Substitutions in an antibody Fv modelled against ATP synthase subunit epsilon

The starting design is an antibody Fv that sits across several strands and two loops of its target, the F0F1 ATP synthase subunit epsilon from Cryptobacteroides. All structures and binding effects described here are computed predictions, and none has been measured.

Target sequence: MKLVIVSPTRTLCSTETDEVTFPGSAGRFTVLTGHAPLLSSLSAGEITYTSGKDRTVIAVKSGVVRVKDDNIEACVVTAEGDKR

Starting design: VH: QVQLPESGPRLVKPSETLSLTCSVSGESIKKNRAFWTWIRQHPGKGLEWIGNIFYLGFTWYSPSLKTRLTISIDTSKNQFYLRLNSATAADTAVYYCARISFEKKSPRTVANLMDVWGQGTTVTVSS VL: DIVMTQSPLSLPVTPGEPASISCRSSQSLQDSNGNNYLDWYLQKPGQSPQLLIYLASNRFSGVPDRFSGSGSGTYFTLKISRVEAEDVGVYYCMQSHYEVITFGQGTKVEIK

Modelled complex:
């Protein structure tokens, strides 16, 4: 799967992954290869994904994710980049 | 080599729409996972960010301009656009388009590079 | 709002001597992984800005090694070890950590 995560000002992630977990507004959910098309809002929480041997965590305040044809594209506001 | 020429009217009357085009050459907007950016520079002043458009069409705007601003993209023409409604003399500036590309440095580090700029175009808002 | 404050705003230099420019942000530009989203640009007279330094300390491709960046959090420095005539222009720091991009007000470097 191709995973792209962006904030308003920069690309946070662009990688191949076999598994990514999102903090959906209705609860955490995991996307694996062959996942059905999805559009979901994100609540505050953590996006987690694996690329090779590395596990990465991105803390987010909000966002949206689209899943289609093993492409995963998320637009987020990070918890650290959130301007008060 | 990637080039980002800006084009559009150099003189805009107050209350009219300021409209600019950035023509991307040397690469495809559709294939490049980049941000496409508008920056302006008022006479004798520093750089001011206007907004970004991501290649998928998502937009982010400077809060001071958001209510008057539209940035759009046409991947078939390999162009992106700036529209600033209700222009005033305060919008007189040199306008640049730029690209923000990225490089993955490590699993925890992505470099974001505003590495290509247009030559700039001067827009004067005057009656 | 994120305020980026450069010092000095005007820097007359003698060729061959070192130069230093500081940039202070009103909020930390460092993420939880230690990355600092602070870049430096040079706008030579009559030209578009060009990228010099990204992620506080990395030289962009083709930038001479007399340019170096340092700092973290809220305070950053650009140094030129030996100023050359071609280094004149306005230097800008820029942050991209938050929901907006913000530039410093610029530092004009000129030969005295």
């Amino acid at each position: 799967m191709k995973l792209v995560i962006v904030s308003p000002t920069r690309t946070l992630c662009s990688t191949e992954t076999d598994e990514v977990t999102f903090p959906g507004s209705a609860g955490r959910f995991t996307v694996l290869t062959g996942h059905a098309p999805l559009l979901s809002s994100l609540s505050a929480g953590e996006i987690t994904y694996t690329s090779g041997k590395d596990r990465t965590v991105i803390a987010v305040k909000s966002g949206v994710v689209r899943v289609k044809d093993d492409n995963i594209e998320a637009c987020v506001v990070t918890a650290e980049g959130d301007k008060r | 080599q990637v080039q980002l020429p800006e084009s559009g009217p150099r003189l805009v009357k107050p209350s009219e729409t300021l409209s600019l085009t950035c023509s991307v050459s040397g690469e495809s907007i559709k294939k490049n996972r980049a941000f496409w950016t508008w920056i302006r520079q008022h006479p004798g002043k520093g750089l001011e960010w206007i907004g970004n458009i991501f290649y998928l069409g998502f937009t982010w705007y400077s809060p001071s301009l958001k209510t008057r601003l539209t940035i759009s993209i046409d991947t078939s023409k390999n162009q992106f656009y700036l529209r600033l409604n209700s222009a005033t003399a305060a919008d007189t500036a040199v306008y640049y388009c730029a690209r923000i590309s990225f490089e993955k440095k490590s699993p925890r580090t992505v470099a974001n590079l505003m590495d290509v700029w247009g030559q700039g175009t001067t827009v004067t808002v005057s009656s | 709002d994120i305020v980026m404050t450069q010092s000095p705003l005007s820097l007359p230099v003698t060729p061959g001597e070192p130069a230093s420019i500081s940039c202070r942000s009103s909020q930390s530009l460092q993420d939880s992984n230690g990355n600092n989203y602070l870049d430096w640009y040079l706008q030579k007279p009559g030209q578009s800005p060009q990228l010099l330094i990204y992620l506080a300390s990395n030289r962009f491709s083709g930038v001479p090694d007399r340019f170096s960046g340092s700092g973290s959090g809220t305070y950053f420095t650009l140094k030129i070890s030996r100023v050359e005539a071609e280094d004149v222009g306005v230097y800008y720091c820029m942050q991209s950590h938050y929901e907006v991009i913000t530039f410093g007000q610029g530092t004009k470097v000129e030969i005295k």

Numbering runs sequentially along each chain. Antibody residues are marked VH or VL, and unmarked residues belong to the target. CDR-H1 and CDR-H2 cover a largely nonpolar patch formed by Val4, Val6, Pro8 and Cys75, while CDR-H3 lies along the strand from Arg10 to Thr15. The VL loops meet Pro8, Thr9 and Arg10, along with the tail running from Glu80 to Lys83.

The first variant is VL Glu99Asp, in CDR-L3. The glutamate rests against Pro8 and Val77, close to the like charge of Asp82. The change is predicted to help binding. The aspartate keeps Pro8, trades Val77 for Gly81, and forms a backbone-to-backbone hydrogen bond with Gly81. It is still near Asp82, so relief of repulsion is not the obvious explanation. More likely, the shorter side chain lets the loop settle against the target's tail. This becomes the best design so far.

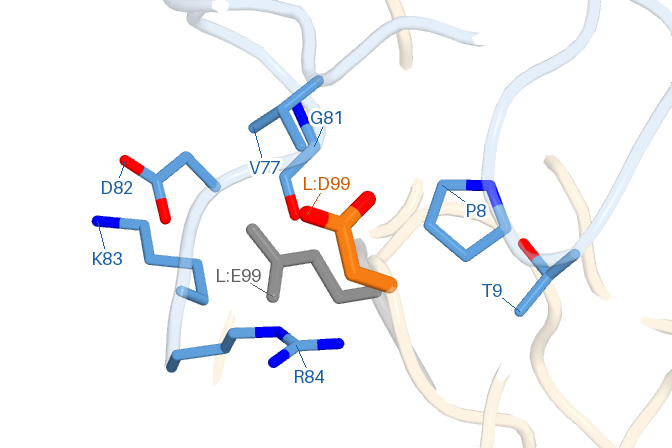
VL Glu99Asp near Pro8, Val77, Gly81 and Asp82, with the old side chain in gray, the new one in orange and target residues in blue. In every panel, a dashed line is a polar contact in that particular model; the text follows the consensus of the predictions, so the two can differ.

Next comes VH Lys104Gln, in CDR-H3, where the lysine only grazes Ser14 and Thr15. Against the best design so far, it likely ties on predicted binding. The glutamine makes a hydrogen bond to the backbone of Ser14, but an exposed bond competes with water and may be worth little. The lysine stays.

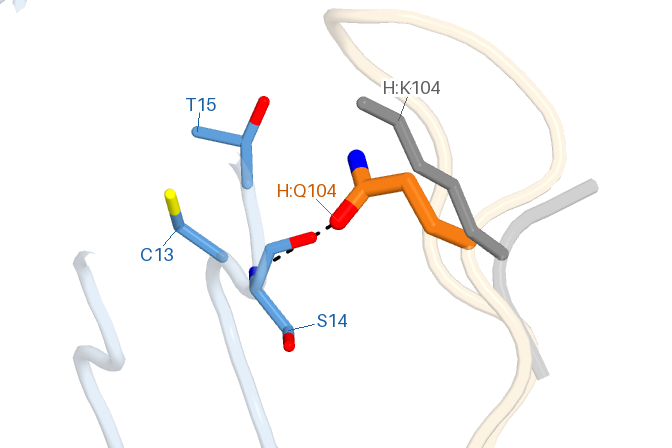
VH Lys104Gln beside Cys13, Ser14 and Thr15.

VH Trp60Phe alters a CDR-H2 residue that lies against Pro8 and Cys75. The calculations indicate that it is neutral toward complex formation. Phenylalanine reaches the same residues, and VH Phe35 picks up Thr9. A smaller aromatic ring seems enough to cover this spot, but with no gain the tryptophan is retained.

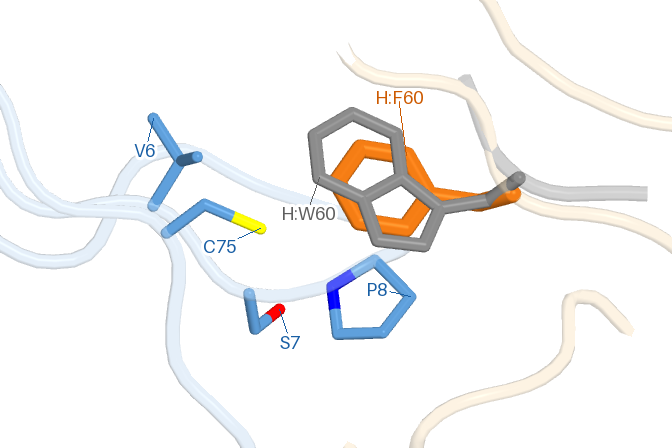
VH Trp60Phe with Val6, Ser7, Pro8 and Cys75.

VL Tyr37Gln/Asp99Val changes two loops together. The CDR-L1 tyrosine leans on Arg10 and hydrogen bonds to it, while the aspartate contacts Pro8 and Gly81. Set against the best design so far, this variant is a much weaker binder in the model. The glutamine touches Arg10 without the hydrogen bond, and the valine keeps only the backbone bond to Gly81. VL Tyr98 also loses its backbone bond to Thr9. The fit around the Pro8 to Arg10 turn probably loosens, though neither substitution can be blamed individually. Both are dropped.

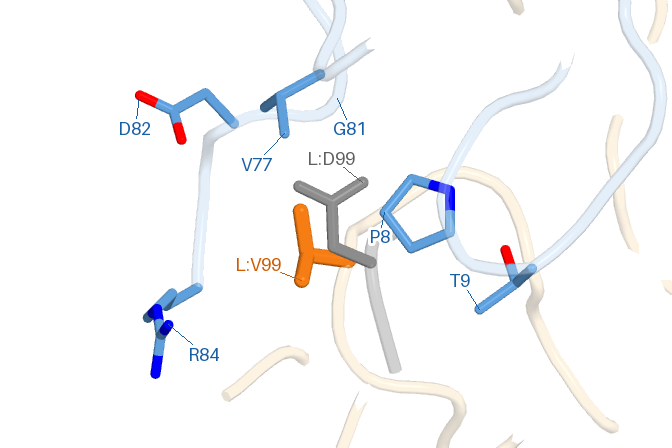
VL Asp99Val near Pro8, Thr9, Val77, Gly81 and Asp82.

In VL Tyr98Met, the CDR-L3 residue being replaced rests on Gly81 and Lys83 and bonds to Thr9 through its backbone. What follows for predicted binding is impairment. Methionine preserves the Thr9 bond and the Gly81 contact but misses Lys83. Its neighbours lose hydrogen bonds too, VL His97 to Arg10 and VL Asp99 to Gly81. A flat, rigid ring may hold the tail against CDR-L3 better than a flexible chain can, and the tyrosine remains.

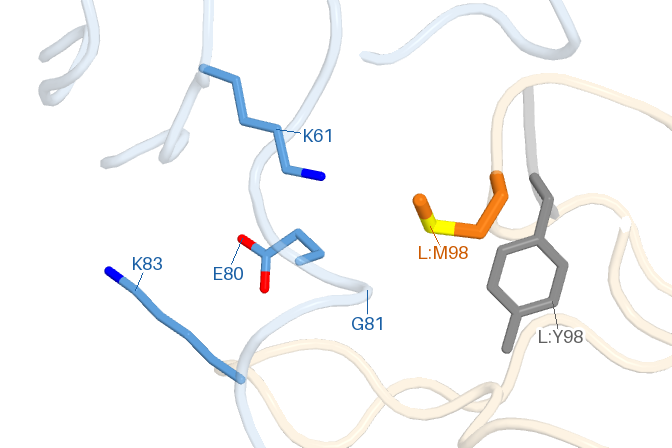
VL Tyr98Met near Glu80, Gly81 and Lys83.

VH Phe58Trp returns to CDR-H2, where the phenylalanine touches Val64 and Cys75. This change is predicted to help binding. Tryptophan keeps those contacts and extends to Val6, Glu73 and Ala74. The likely reason is that the strands offer more surface here than a phenyl ring can cover, so the indole buries more of it. The tryptophan is carried forward alongside VL Asp99.

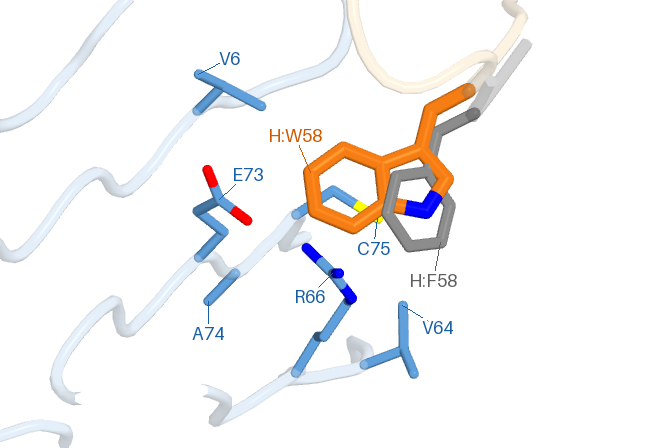
VH Phe58Trp with Val6, Val64, Glu73, Ala74 and Cys75.

VH Asn112Val replaces a CDR-H3 residue that sits against Arg10 and hydrogen bonds to the backbone of Thr11. Compared with the best design so far, it likely loses on predicted binding, and by a wide margin. Valine still touches Arg10, but its side chain cannot make the bond to Thr11, and the backbone bond from VL Ser96 to Arg10 disappears as well. New contacts elsewhere do not compensate. The asparagine appears to pin the edge of the target strand, and it stays.

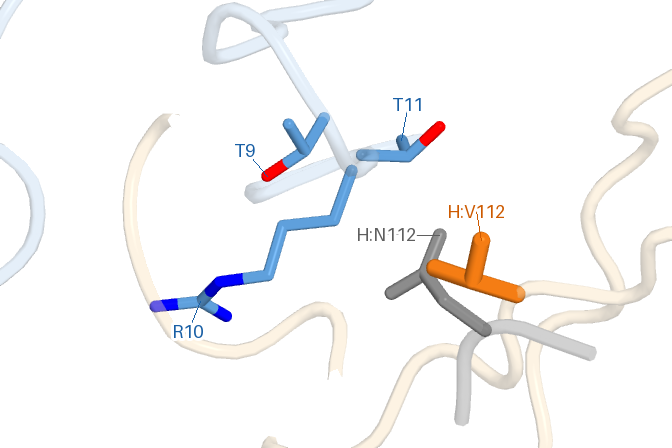
VH Asn112Val beside Thr9, Arg10 and Thr11.

VH Trp60Phe is now tried with VH Trp58 in place, a setting in which the original residue touches Val6, Pro8 and Cys75. The calculations again indicate no real effect on complex formation. Phenylalanine gives up Val6 and holds the rest, suggesting that Pro8 and Cys75 are the partners that matter here. The substitution is not adopted.

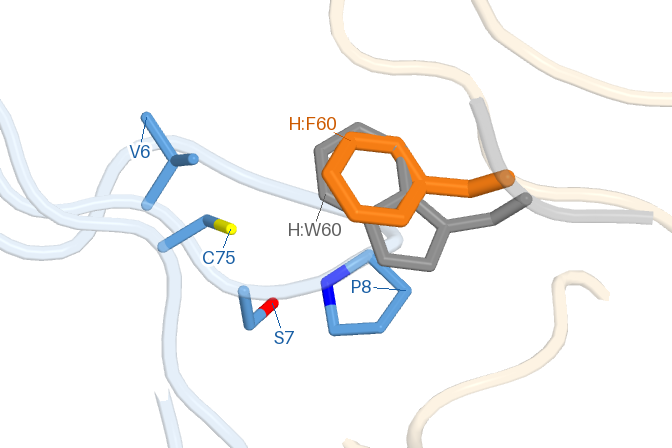
VH Trp60Phe among Val6, Ser7, Pro8 and Cys75.

VH Lys104Gln is also repeated on this background, where the lysine still makes only glancing contact with Ser14 and Thr15. The variant is predicted to bind about as well as the best design so far. The glutamine's bond to the Ser14 backbone reappears, and VH Pro107 meets Asp54. Either long polar side chain seems acceptable at this edge, so nothing is carried over.

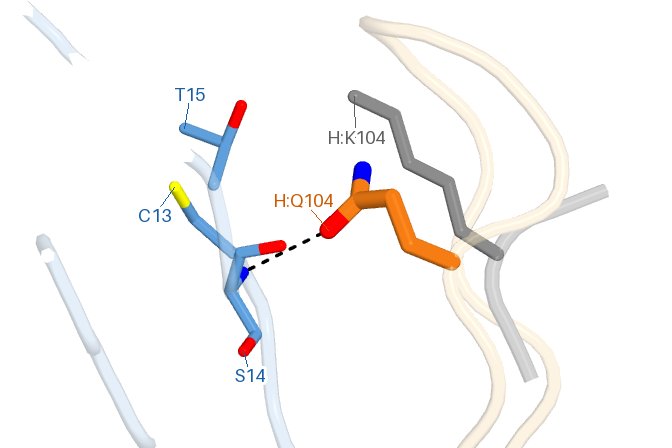
VH Lys104Gln alongside Cys13, Ser14 and Thr15.

VH Asn32Ser changes a CDR-H1 residue that has no consistent contact with the target. The model shows no net effect on binding. Serine does not reach the target either, as one might expect for a small polar swap outside the interface. The asparagine is left in place.

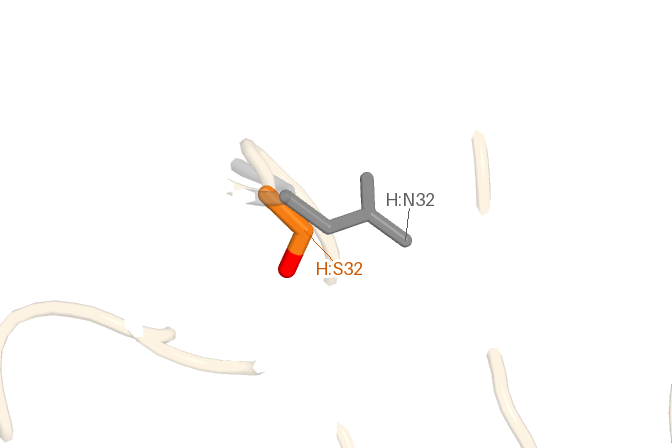
VH Asn32Ser, with no target residue close enough to be drawn.

VH Asn52Tyr/Phe102Gly combines a change in CDR-H2 with one in CDR-H3. The asparagine hydrogen bonds to the backbone of Pro8, and the phenylalanine covers Thr11 and Ser14. The pair is predicted to hurt binding severely. No reliable bound arrangement emerges, so there are no new contacts to read. Tyrosine could crowd the Pro8 turn, while glycine removes a ring and makes its loop more flexible, but these possibilities cannot be separated. Neither substitution is kept.

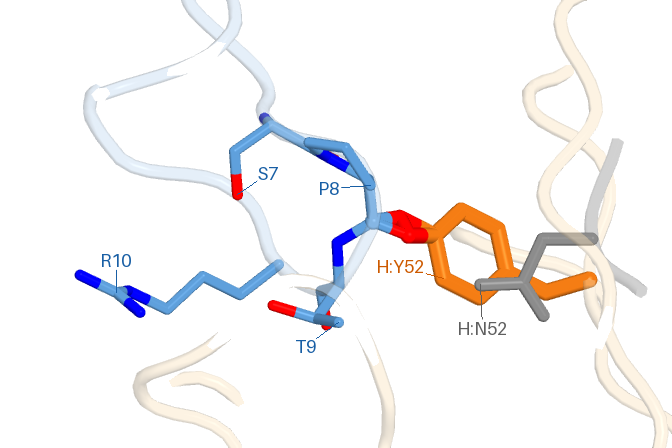
VH Asn52Tyr near Ser7, Pro8, Thr9 and Arg10.

The next variant is VH Tyr55Asn/VL His97Glu. The CDR-H2 tyrosine hydrogen bonds to Glu73, and the CDR-L3 histidine does the same with Arg10. Against the best design so far, the pair likely loses on predicted binding. The asparagine makes no lasting contact. The glutamate forms a salt bridge with Arg10 but also sits close to the negative charge of Glu80. That repulsion, the lost Glu73 bond, or both may outweigh the bridge, and the pair is set aside.

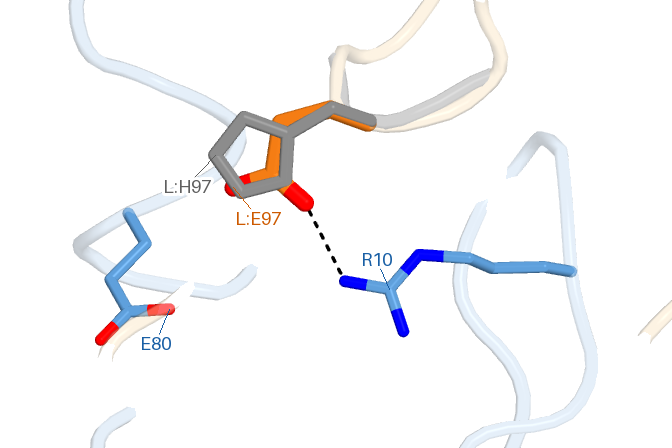
VL His97Glu with Arg10 and Glu80.

VH Trp60Phe/VL His97Phe replaces the tryptophan over Val6, Pro8 and Cys75 and the histidine bonded to Arg10. The calculations indicate that the combination is neutral toward complex formation. VH Phe60 again holds Pro8 and Cys75. VL Phe97 lies against Glu80 without the Arg10 bond, and VL Asp99 loses its backbone bond to Gly81. Since VH Trp60Phe is neutral alone, VL Phe97 seems tolerated, perhaps because new packing offsets the lost bonds. The best design so far is unchanged.

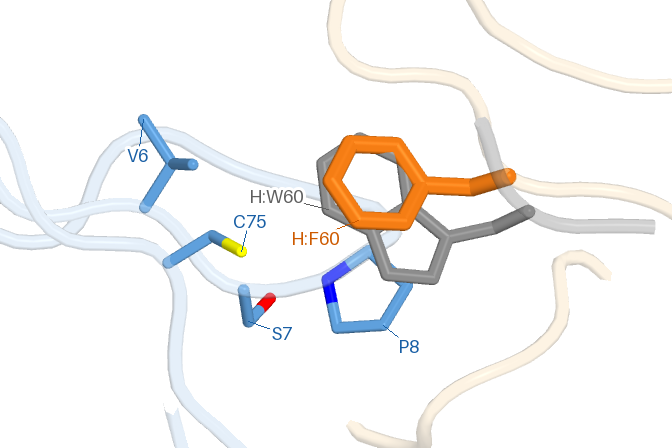
VH Trp60Phe next to Val6, Ser7, Pro8 and Cys75.

In VH Phe54Tyr/VL His97Phe, the original CDR-H2 phenylalanine touches Val4 and Val6, and the histidine again starts out bonded to Arg10. Set against the best design so far, this variant is a stronger predicted binder. VH Tyr54 keeps only Val6, while VL Phe97 now rests against both Arg10 and Glu80 and bonds to Arg10 through its backbone. Nearby, VH Tyr55 gains packing against Glu73, though VL Ser32 loses a hydrogen bond to Glu80. An uncharged ring may suit a spot between opposite charges. However, VL Phe97 brings no gain in the previous pairing and VH Tyr54 is not tested alone, so the credit belongs to the combination. Both are carried forward.

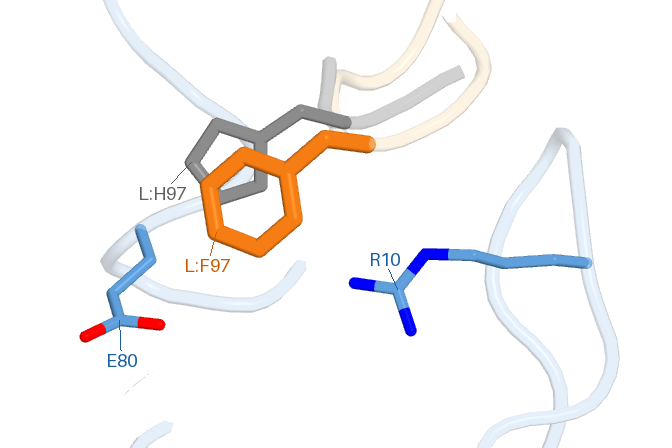
VL His97Phe with Arg10 and Glu80.

VL Tyr37Arg/Ile101Leu changes the tyrosine, which now touches Arg10 without a hydrogen bond, and a CDR-L3 isoleucine resting on Thr9. What follows for computed binding is no net effect. Leucine keeps the Thr9 contact, and the arginine lies against Arg10 despite their like charges. VH Asn112 gains a bond to Thr11, while VL Ser96 loses its bond to Arg10. Gains and losses may cancel, but the contacts do not clearly explain why the extra positive charge is tolerated. The pair is not adopted.

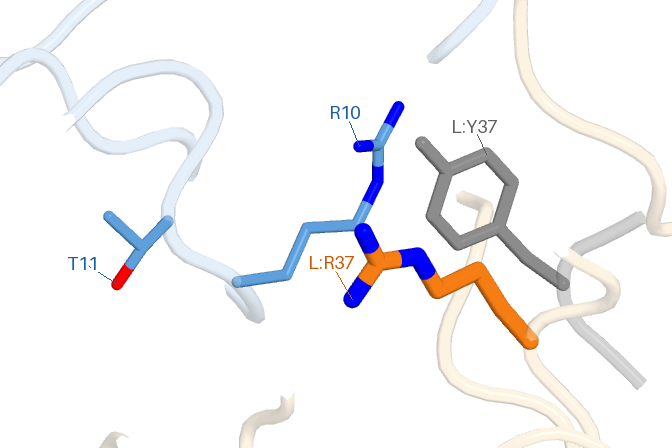
VL Tyr37Arg beside Arg10 and Thr11.

VH Asn52Lys replaces the asparagine that hydrogen bonds to the Pro8 backbone. This change is predicted to hurt binding severely, and the model cannot place the antibody on the target with confidence. Presumably a long, charged side chain does not fit where the short amide meets the turn. Crowding would also be consistent with the earlier variant containing VH Tyr52. The asparagine stays.

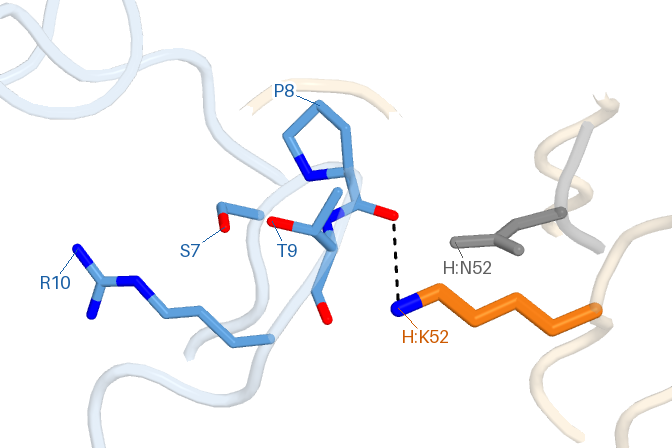
VH Asn52Lys near Ser7, Pro8, Thr9 and Arg10.

The best design overall carries VH Phe54Tyr/Phe58Trp and VL His97Phe/Glu99Asp. It is predicted to bind far better than the starting design, with a confidently modelled interface.

Final design: VH: QVQLPESGPRLVKPSETLSLTCSVSGESIKKNRAFWTWIRQHPGKGLEWIGNIYYLGWTWYSPSLKTRLTISIDTSKNQFYLRLNSATAADTAVYYCARISFEKKSPRTVANLMDVWGQGTTVTVSS VL: DIVMTQSPLSLPVTPGEPASISCRSSQSLQDSNGNNYLDWYLQKPGQSPQLLIYLASNRFSGVPDRFSGSGSGTYFTLKISRVEAEDVGVYYCMQSFYDVITFGQGTKVEIK

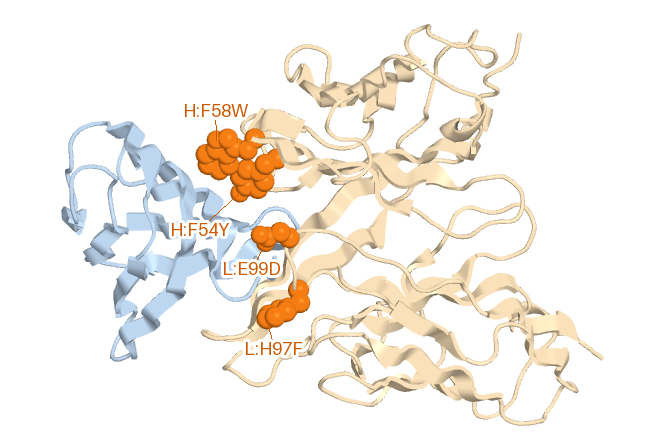
The whole final complex, with the target in pale blue, the binder in pale orange and the side chains that differ from the start as orange spheres.

For this target, the predictions favor a binder that grips the backbone from Pro8 to Thr11 with short, neutral amides at VH 52 and VH 112, supported by backbone bonds from CDR-L3. On the patch around Val6, Val64 and Cys75 they favor aromatic cover, with tryptophan at VH 58 and either tryptophan or phenylalanine at VH 60. Along the tail they prefer tyrosine to methionine at VL 98, and aspartate to glutamate at VL 99. Tyrosine at VH 54 and phenylalanine at VL 97 are favored as a pair, while VH 32 and VH 104 accept the polar swaps tried.

The predictions argue against a long or bulky residue at VH 52 and against losing the hydrogen-bonding side chain at VH 112. More tentatively, since the evidence comes from paired substitutions, they discourage removing the rings at VH 55 and VH 102, changing VL 37 and VL 99 to glutamine and valine, or aiming an acid at Arg10 from VL 97, where Glu80 lies just alongside.